Where nonpolar side chains, exposed backbone and charged groups lie close together on a protein surface, a binder must displace water from the first without leaving the others short of partners. The strands and loops of a DUF3617 family protein from Leptolyngbya sp. 'hensonii' pose this problem for a helical minibinder of 82 residues. All structures here are computer models, and every effect on binding is predicted from their interfaces, not measured.

Target sequence: MNGVRKFATTIALAGLVTLAVEPCVTSAHEIAPAQQTVEVEGLTIDLLRCERSNQATKCYLRITDAKQGDYCQLMAKSARAFDFAGNEYIAKETQIGSQTGRGPGISLVRGIPVSASVTFRDMQSAKDLAGLEIIAGGRGCAGRVFQFRDVAITVPKR

Starting binder: MEIDLKKMSEKELFDFFEEVLSEAKTLEELMDRLDDLYIALAKAVHKSPSEEAVEIANKFQDFGEEERKKRFPEEIKKLEEQ

Predicted starting complex, target first:
Amino acid sequence: MNGVRKFATTIALAGLVTLAVEPCVTSAHEIAPAQQTVEVEGLTIDLLRCERSNQATKCYLRITDAKQGDYCQLMAKSARAFDFAGNEYIAKETQIGSQTGRGPGISLVRGIPVSASVTFRDMQSAKDLAGLEIIAGGRGCAGRVFQFRDVAITVPKR
Amino acid sequence: MEIDLKKMSEKELFDFFEEVLSEAKTLEELMDRLDDLYIALAKAVHKSPSEEAVEIANKFQDFGEEERKKRFPEEIKKLEEQ
Repeated sequence: MNGVRKFATTIALAGLVTLAVEPCVTSAHEIAPAQQTVEVEGLTIDLLRCERSNQATKCYLRITDAKQGDYCQLMAKSARAFDFAGNEYIAKETQIGSQTGRGPGISLVRGIPVSASVTFRDMQSAKDLAGLEIIAGGRGCAGRVFQFRDVAITVPKR
Repeated sequence: MEIDLKKMSEKELFDFFEEVLSEAKTLEELMDRLDDLYIALAKAVHKSPSEEAVEIANKFQDFGEEERKKRFPEEIKKLEEQ
């Protein structure tokens, strides 16, 4: 039913694996270090962490536009996760800044990072993600695809 | 669905978009097709990035907003009130 696209090795095709600069900050209570960072055409998304609580998995992001700062939208339907068995999960909800819903958006301010998140439900069989794909929308973010690989899912303290 | 910005002119792209959207009979169906088209377009822009390609994606966003309001004005109004 779902058009399952196996997330086989597209690494070399994208041509650029953005290695997170090793800012392995061990001070967990101060600033959450980015697990991975991807930059596409002046827009940067830091993947901070993915956490599972019951049947929901929420991935926390930080978005910064270095070029112009315009309207940026995150559509849930365009946030997809893949586990190592090849199952695809589509986000049910996204958040950017204080806006939450199926496709919220806000105007970014150039150089100022904004919190964001994507939430998946019914991801009970996945321990970790082989891939997380986020396609940004809105005039300021359109045409940019962010791909994160080997994403750990943690269980937060209650 | 695949979009190849190197093989299609802007006119061909928007003619294709209009054809796909013309089959939608409800707002929900229109929005779903718009989302699918945007995802395909964003992937095509990612594969062949350029300022021209990003501009096409921006034009599509405006086009989609206009189509939703034109075809289903009362339904859009109700959604915005929620």

Each mutant is compared with the parent, the best design up to that point.

## Mutant 1

The starting binder receives p.Met31Lys in helix 2 and p.Glu51Lys in helix 3. It has no reliable placement on the target, so neither original residue has assignable contacts. The mutant scores below the parent and is set aside. It too lacks a defined position, leaving no contacts to explain the decline.

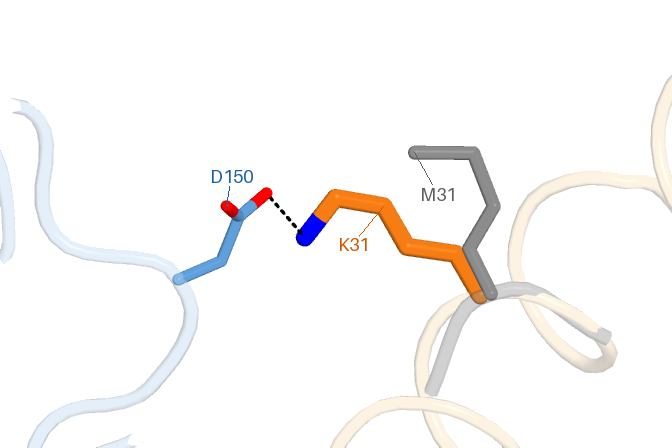
Binder mutation p.Met31Lys with target Asp150, the old side chain in gray, the new one in orange and the target in blue. These views use one predicted model apiece and draw its polar contacts as dashes; only those that persist from model to model count as bonds in the text.

## Mutant 2

Here p.His46Phe in helix 2 accompanies p.Asp62Ser in helix 3, again at residues without known partners. Predicted binding is worse, and the parent stays. The complex remains unresolved, so the result has no structural explanation.

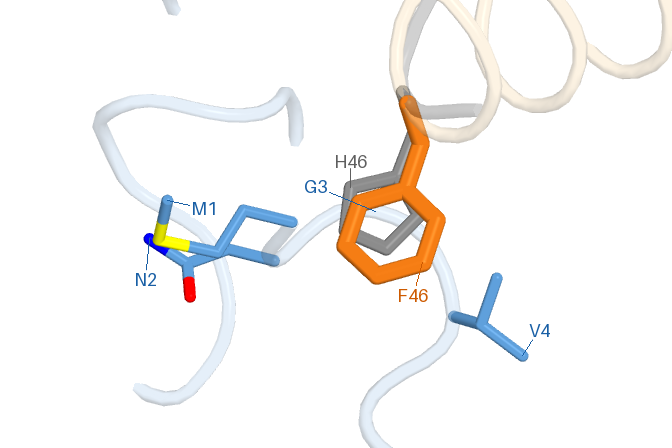
Binder mutation p.His46Phe with target Met1, Asn2, Gly3 and Val4.

## Mutant 3

Helix 2 takes p.Met31Lys and p.Ala42Leu, and helix 3 takes p.Glu65Lys; none of the old residues has established contacts. This mutant scores far above the parent, and all three mutations are carried forward.

The binder now settles with helix 2 against the target. Its Leu42 rests on target Ile135, Gly137 and Ala142, whereas Lys31 lies near the like charge of target Arg102 and Lys65 finds no lasting partner. Leucine plausibly covers a nonpolar patch that alanine is too short to fill, although its contribution is not isolated.

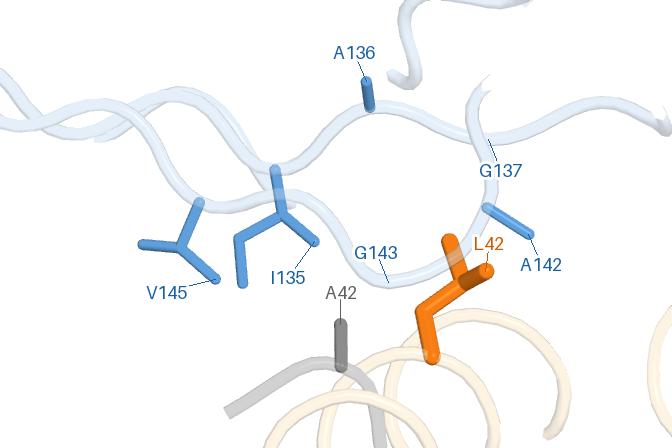
Binder mutation p.Ala42Leu with target Ile135, Gly137, Ala142 and their neighbors.

## Mutant 4

The mutations p.Tyr38His, p.Leu42Tyr and p.Lys43Asp alter the leucine and two nearby residues of helix 2. In the parent, Tyr38 lies against target Met75 and Gly137 and hydrogen-bonds to the Gly138 backbone, while Lys43 touches target Ile135 near the positive Arg80. The mutant is predicted to bind far worse and has no reliable placement. Histidine may fall short of the backbone partner, and tyrosine may be too bulky for the leucine's site.

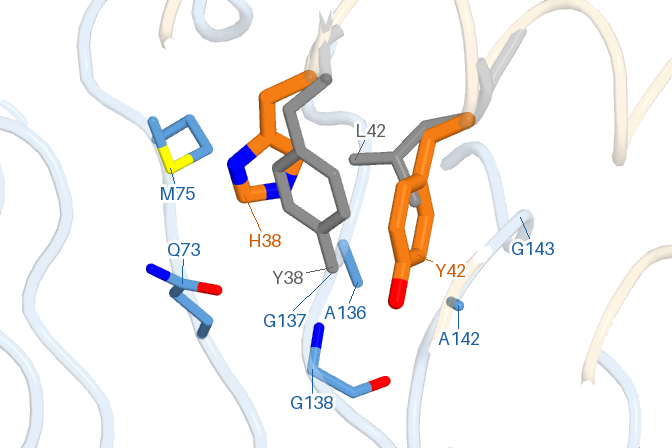
Binder mutations p.Leu42Tyr and p.Tyr38His with target Met75, Gly137, Gly138 and Ala142.

## Mutant 5

With p.Asp32Thr and p.Lys43Met, the binder exchanges an aspartate salt-bridged to target Lys77 and Arg102 and the lysine touching target Ile135. It scores far below the parent, with no dependable interface. Since methionine could preserve a nonpolar contact, the missing carboxylate seems the likelier cause.

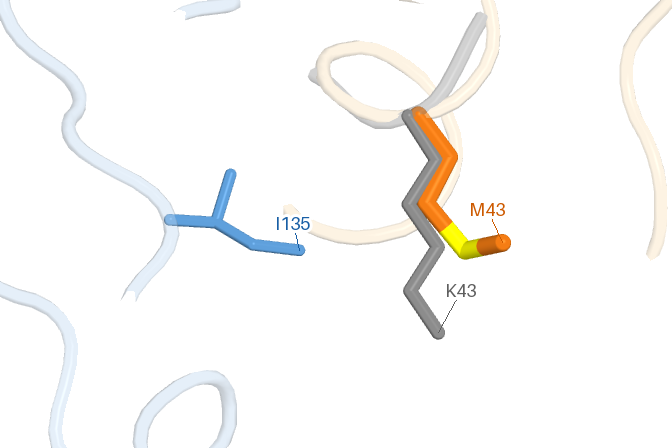
Binder mutation p.Lys43Met beside target Ile135.

## Mutant 6

This mutant combines p.Glu28Gln, p.Lys31Asp and p.Tyr38Thr. The parent's Glu28 forms a salt bridge with target Arg102, Lys31 sits near that arginine, and Tyr38 spans target Met75, Gly137 and Gly138. Predicted binding falls sharply, and the binder's position becomes uncertain. Any attraction gained through Asp31 is presumably outweighed by losing the salt bridge, the aromatic ring or both.

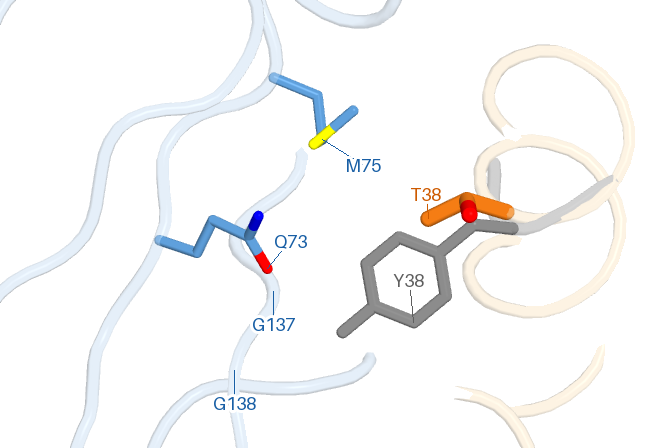
Binder mutation p.Tyr38Thr with target Gln73, Met75, Gly137 and Gly138.

## Mutant 7

An acid paired with target Lys77 is lengthened by p.Asp36Glu, while p.Leu42Gly removes the side chain covering target Ile135, Gly137 and Ala142. The result scores far below the parent and yields no credible complex. Glycine would leave the patch bare and favors helices poorly, though the longer acid may also contribute.

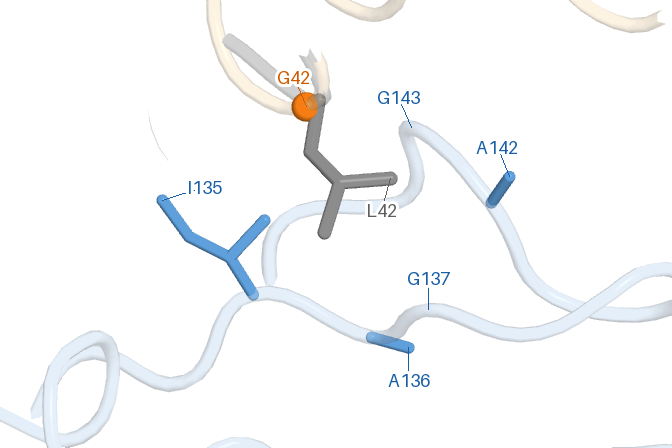
Binder mutation p.Leu42Gly with target Ile135, Gly137 and Ala142.

## Mutant 8

The mutations p.Glu28Ala, p.Asp36Trp and p.His46Val span helix 2. The two acids pair with target Arg102 and Lys77, respectively, while His46 touches target Gly143 and Val145 and hydrogen-bonds to the Gly143 backbone. Binding is predicted to be much worse. No clear interface emerges, perhaps because none of the replacements can reproduce those polar interactions.

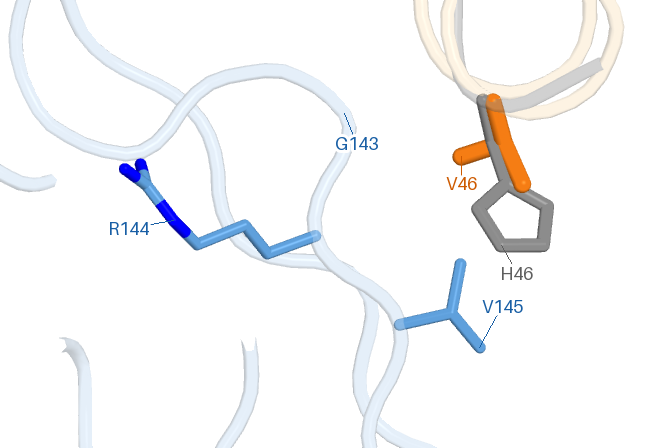
Binder mutation p.His46Val with target Gly143, Arg144 and Val145.

## Mutant 9

Two side chains shrink through p.Glu28Ser and p.Leu42Ala, one paired with target Arg102 and the other seated beside target Ile135. The mutant falls far below the parent in score and cannot be placed reliably. Lys31 and Lys65 are still present, which supports a role for Leu42, although the loss of Glu28 confounds the comparison.

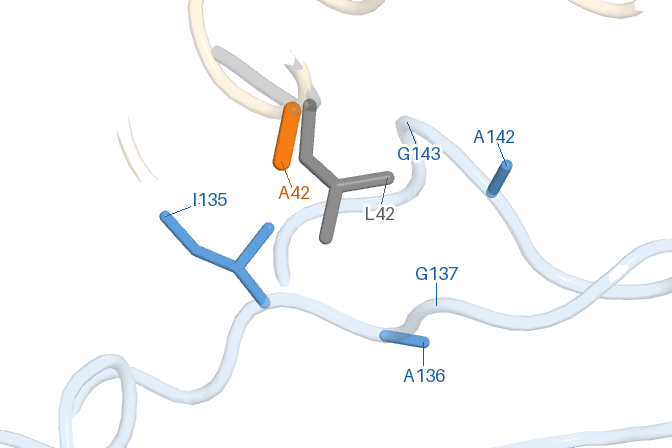
Binder mutation p.Leu42Ala with target Ile135, Gly137 and Ala142.

## Mutant 10

Here p.Asp35Trp and p.Asp36Tyr join p.His46Val. In the parent, Asp35 touches target Met75 and pairs with Arg102, Asp36 pairs with target Lys77, and His46 meets target Gly143 and Val145. The mutant is predicted to bind far worse, without a settled orientation. Two large neutral rings probably suit the basic loops poorly, and valine cannot supply histidine's hydrogen bond.

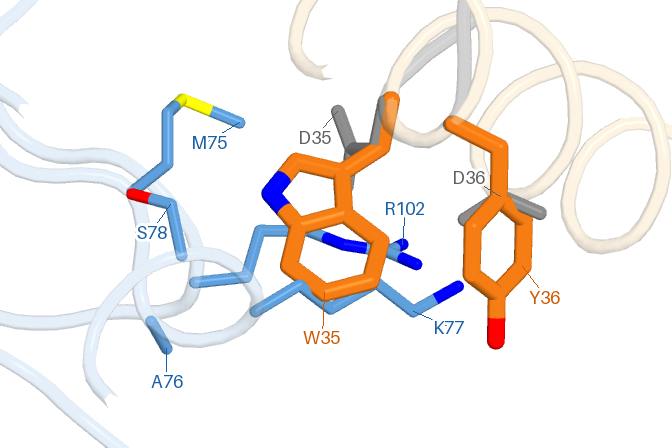
Binder mutations p.Asp35Trp and p.Asp36Tyr with target Met75, Lys77 and Arg102.

## Mutant 11

The next combination is p.Ile39Gln, p.His46Thr and p.Asn58Gln. Binder Ile39 nestles against target Met75, Lys77 and Ser78, His46 bonds to target Gly143, and Asn58 reaches from helix 3 to target Arg139. The mutant scores far below the parent, and its contacts cannot be assigned. Burying an amide in place of isoleucine may be costly, and threonine may lack histidine's reach.

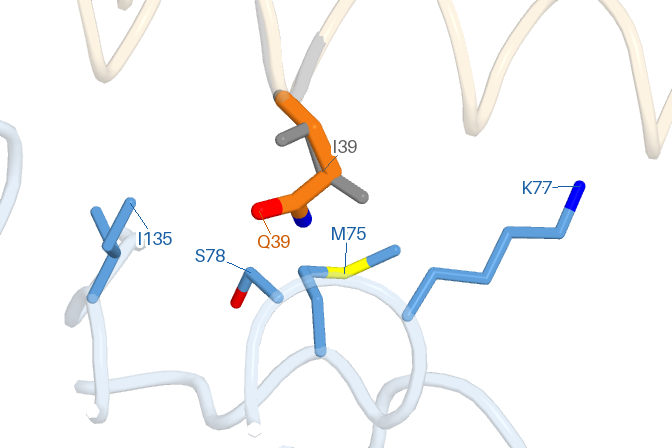
Binder mutation p.Ile39Gln with target Met75, Lys77, Ser78 and Ile135.

## Mutant 12

The pair p.Ile39Thr and p.Leu42Met changes the aliphatic center of helix 2, which covers target Met75 and Ile135. Much weaker binding is predicted, with no well-defined complex. Threonine offers less nonpolar surface and methionine is more flexible than leucine, so either could loosen the fit.

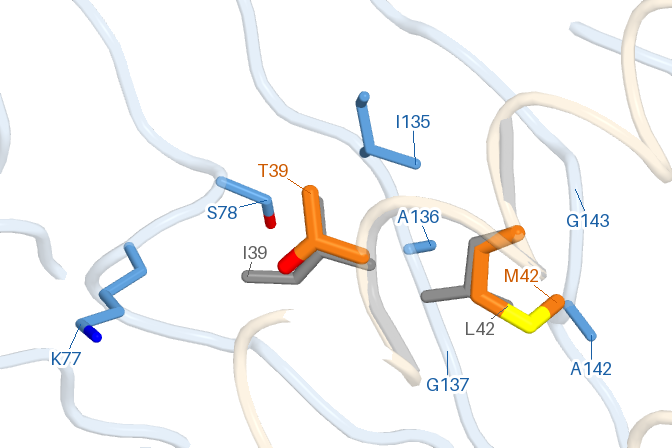
Binder mutations p.Leu42Met and p.Ile39Thr with target Lys77, Ser78, Ile135 and Ala142.

## Mutant 13

Both acids paired with target Lys77 change in p.Asp32Tyr and p.Asp36Glu; Asp32 also engages target Arg102. The mutant scores far below the parent and loses its defined placement. Tyrosine cannot form the salt bridges, and keeping a negative charge at position 36 apparently does not compensate.

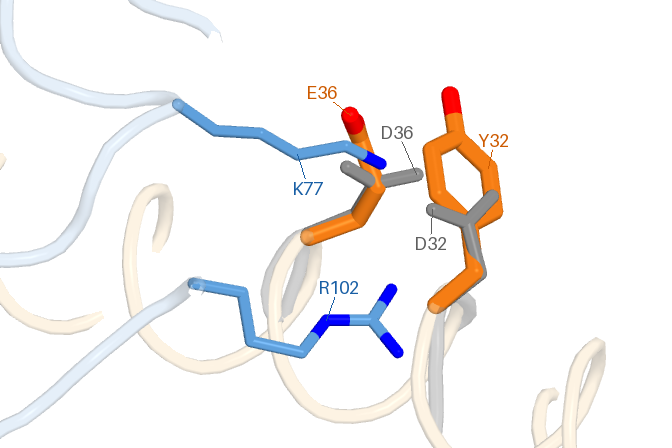
Binder mutations p.Asp32Tyr and p.Asp36Glu with target Lys77 and Arg102.

## Mutant 14

The same salt-bridging aspartates become small, neutral polar residues through p.Asp32Asn and p.Asp36Ser. Predicted binding is far worse, and no trustworthy interface remains. Neither replacement adds appreciable bulk and both can hydrogen-bond, which suggests that charge itself matters opposite target Lys77 and Arg102.

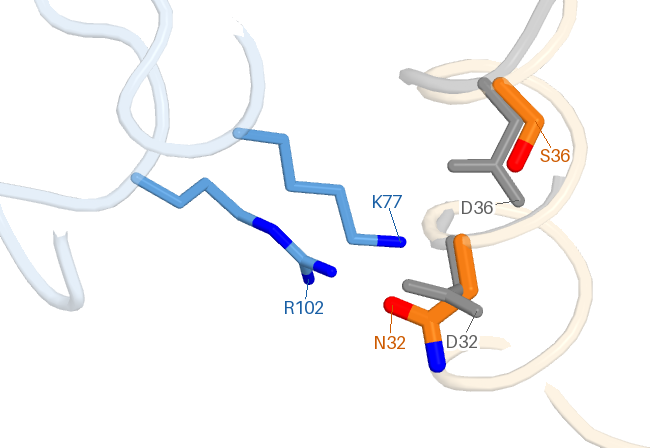
Binder mutations p.Asp32Asn and p.Asp36Ser with target Lys77 and Arg102.

## Mutant 15

In this mutant p.Asp32Ala removes the acid shared by target Lys77 and Arg102, and p.Asn58Gln extends the amide touching target Arg139. It scores much lower than the parent, with an uncertain binding position. The lost charge is the simpler explanation, consistent with the other replacements of Asp32, but an effect of glutamine cannot be excluded.

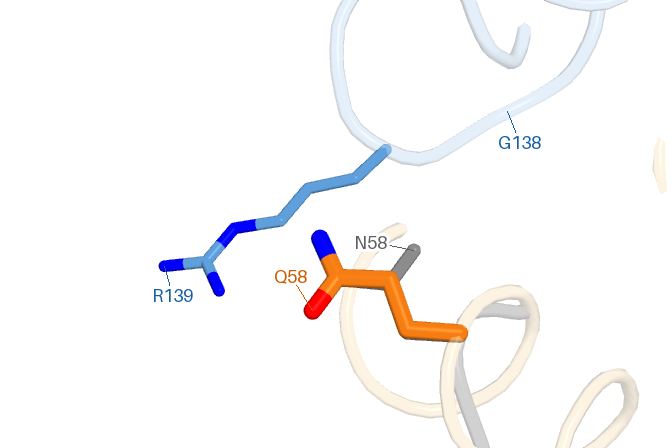
Binder mutation p.Asn58Gln with target Gly138 and Arg139.

## Mutant 16

Helix 2 receives p.Val45Ile, where valine touches target Gly143, and helix 3 receives p.Arg71Phe, where arginine has no persistent target contact. The mutant is predicted to bind better and becomes the parent, with both mutations retained.

Ile45 reaches target Ala142 as well as Gly143, and binder Tyr38 gains a hydrogen bond to target Gln73. The extra carbon of isoleucine plausibly extends the nonpolar contact beside Leu42. Phe71 does not engage the target consistently, though it could act through the binder's fold.

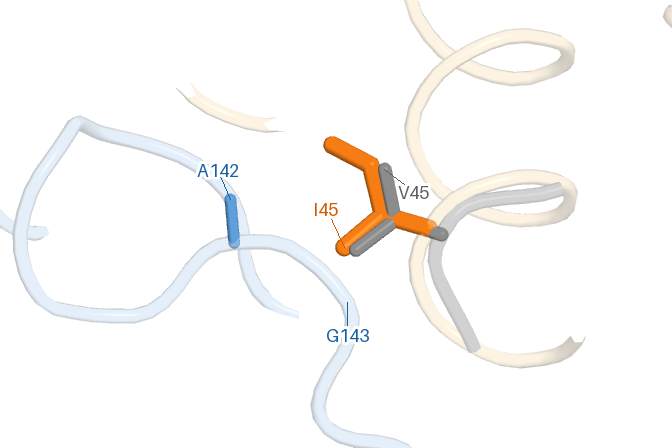
Binder mutation p.Val45Ile with target Ala142 and Gly143.

## Mutant 17

The mutations p.Asp32Trp and p.Lys43Asp replace the partner of target Lys77 and Arg102 and the lysine resting on target Ile135. The mutant scores far below the new parent and has no reliable placement. Tryptophan forfeits the salt bridges, and aspartate is probably too short and polar to substitute for lysine's hydrocarbon stem.

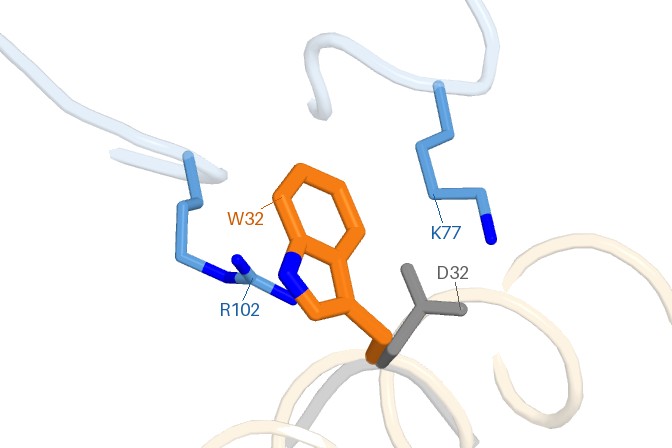
Binder mutation p.Asp32Trp with target Lys77 and Arg102.

## Mutant 18

A loop mutation, p.Ser48Asn, accompanies p.Glu51Lys and p.Asp62Glu in helix 3. None of the original residues maintains contact with the target. The mutant scores about level with the parent, which is kept. The new side chains likewise find no regular partner, which may explain why even a charge reversal is tolerated.

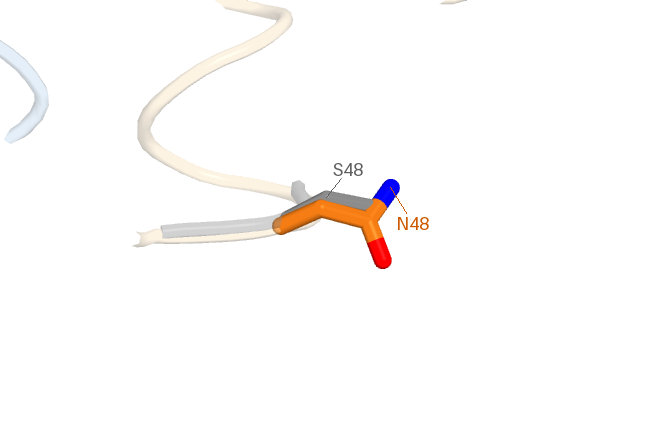
Binder mutation p.Ser48Asn, with no target residue near enough to be drawn.

## Mutant 19

The combination p.Glu28Trp, p.Leu42Met and p.His46Phe replaces residues that contact target Arg102, the Ile135 patch and the Gly143 backbone, respectively. It is predicted to bind far worse, and no convincing complex forms. Added hydrophobic bulk apparently cannot make up for some combination of the lost salt bridge, leucine's shape and histidine's hydrogen bond.

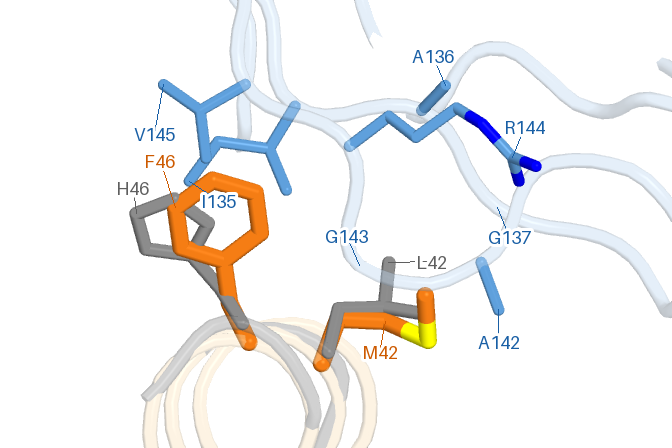
Binder mutations p.Leu42Met and p.His46Phe with target Ile135, Ala142, Gly143 and Val145.

## The final design and the preferences of the site

The best design is mutant 16, which scores far above the starting binder and has a confidently modelled interface. It carries p.Met31Lys, p.Ala42Leu, p.Val45Ile, p.Glu65Lys and p.Arg71Phe.

Final sequence: MEIDLKKMSEKELFDFFEEVLSEAKTLEELKDRLDDLYIALLKAIHKSPSEEAVEIANKFQDFGKEERKKFFPEEIKKLEEQ

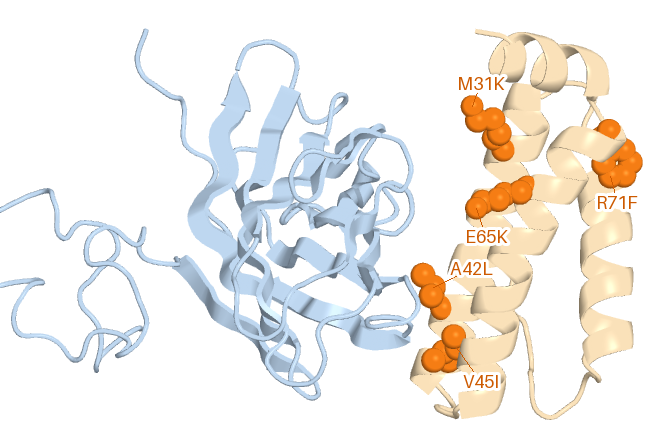
The final complex, with the target in pale blue, the binder in pale orange and side chains that differ from the start as orange spheres.

The predictions favor a binder whose helix 2 presents an acidic stretch followed by a largely nonpolar one. Because every mutant carries several mutations, the preferences at individual positions remain inferences. In the acidic stretch, binder Glu28, Asp32 and Asp35 pair with target Arg102, against which Lys31 also rests, while Asp32 and Asp36 pair with target Lys77.

Farther along, branched aliphatic side chains are favored: Ile39 against target Met75, Leu42 over target Ile135, Gly137 and Ala142, and Ile45 against target Ala142 and Gly143. The long side chain of binder Lys43 adds contact with target Ile135. Bordering these are rings that both pack and hydrogen-bond, with Tyr38 bonding to target Gln73 and the Gly138 backbone, and His46 to the backbone of target Gly143. From helix 3, Asn58 touches target Arg139 and Gln61 hydrogen-bonds to target Gln73.

The predictions disfavor neutralizing the acids or replacing them with aromatics, shrinking or reshaping Leu42, making position 39 polar, and giving up the hydrogen bonds of Tyr38 and His46. Positions 48, 51 and 62, outside the modelled contact surface, appear to leave more room for variation.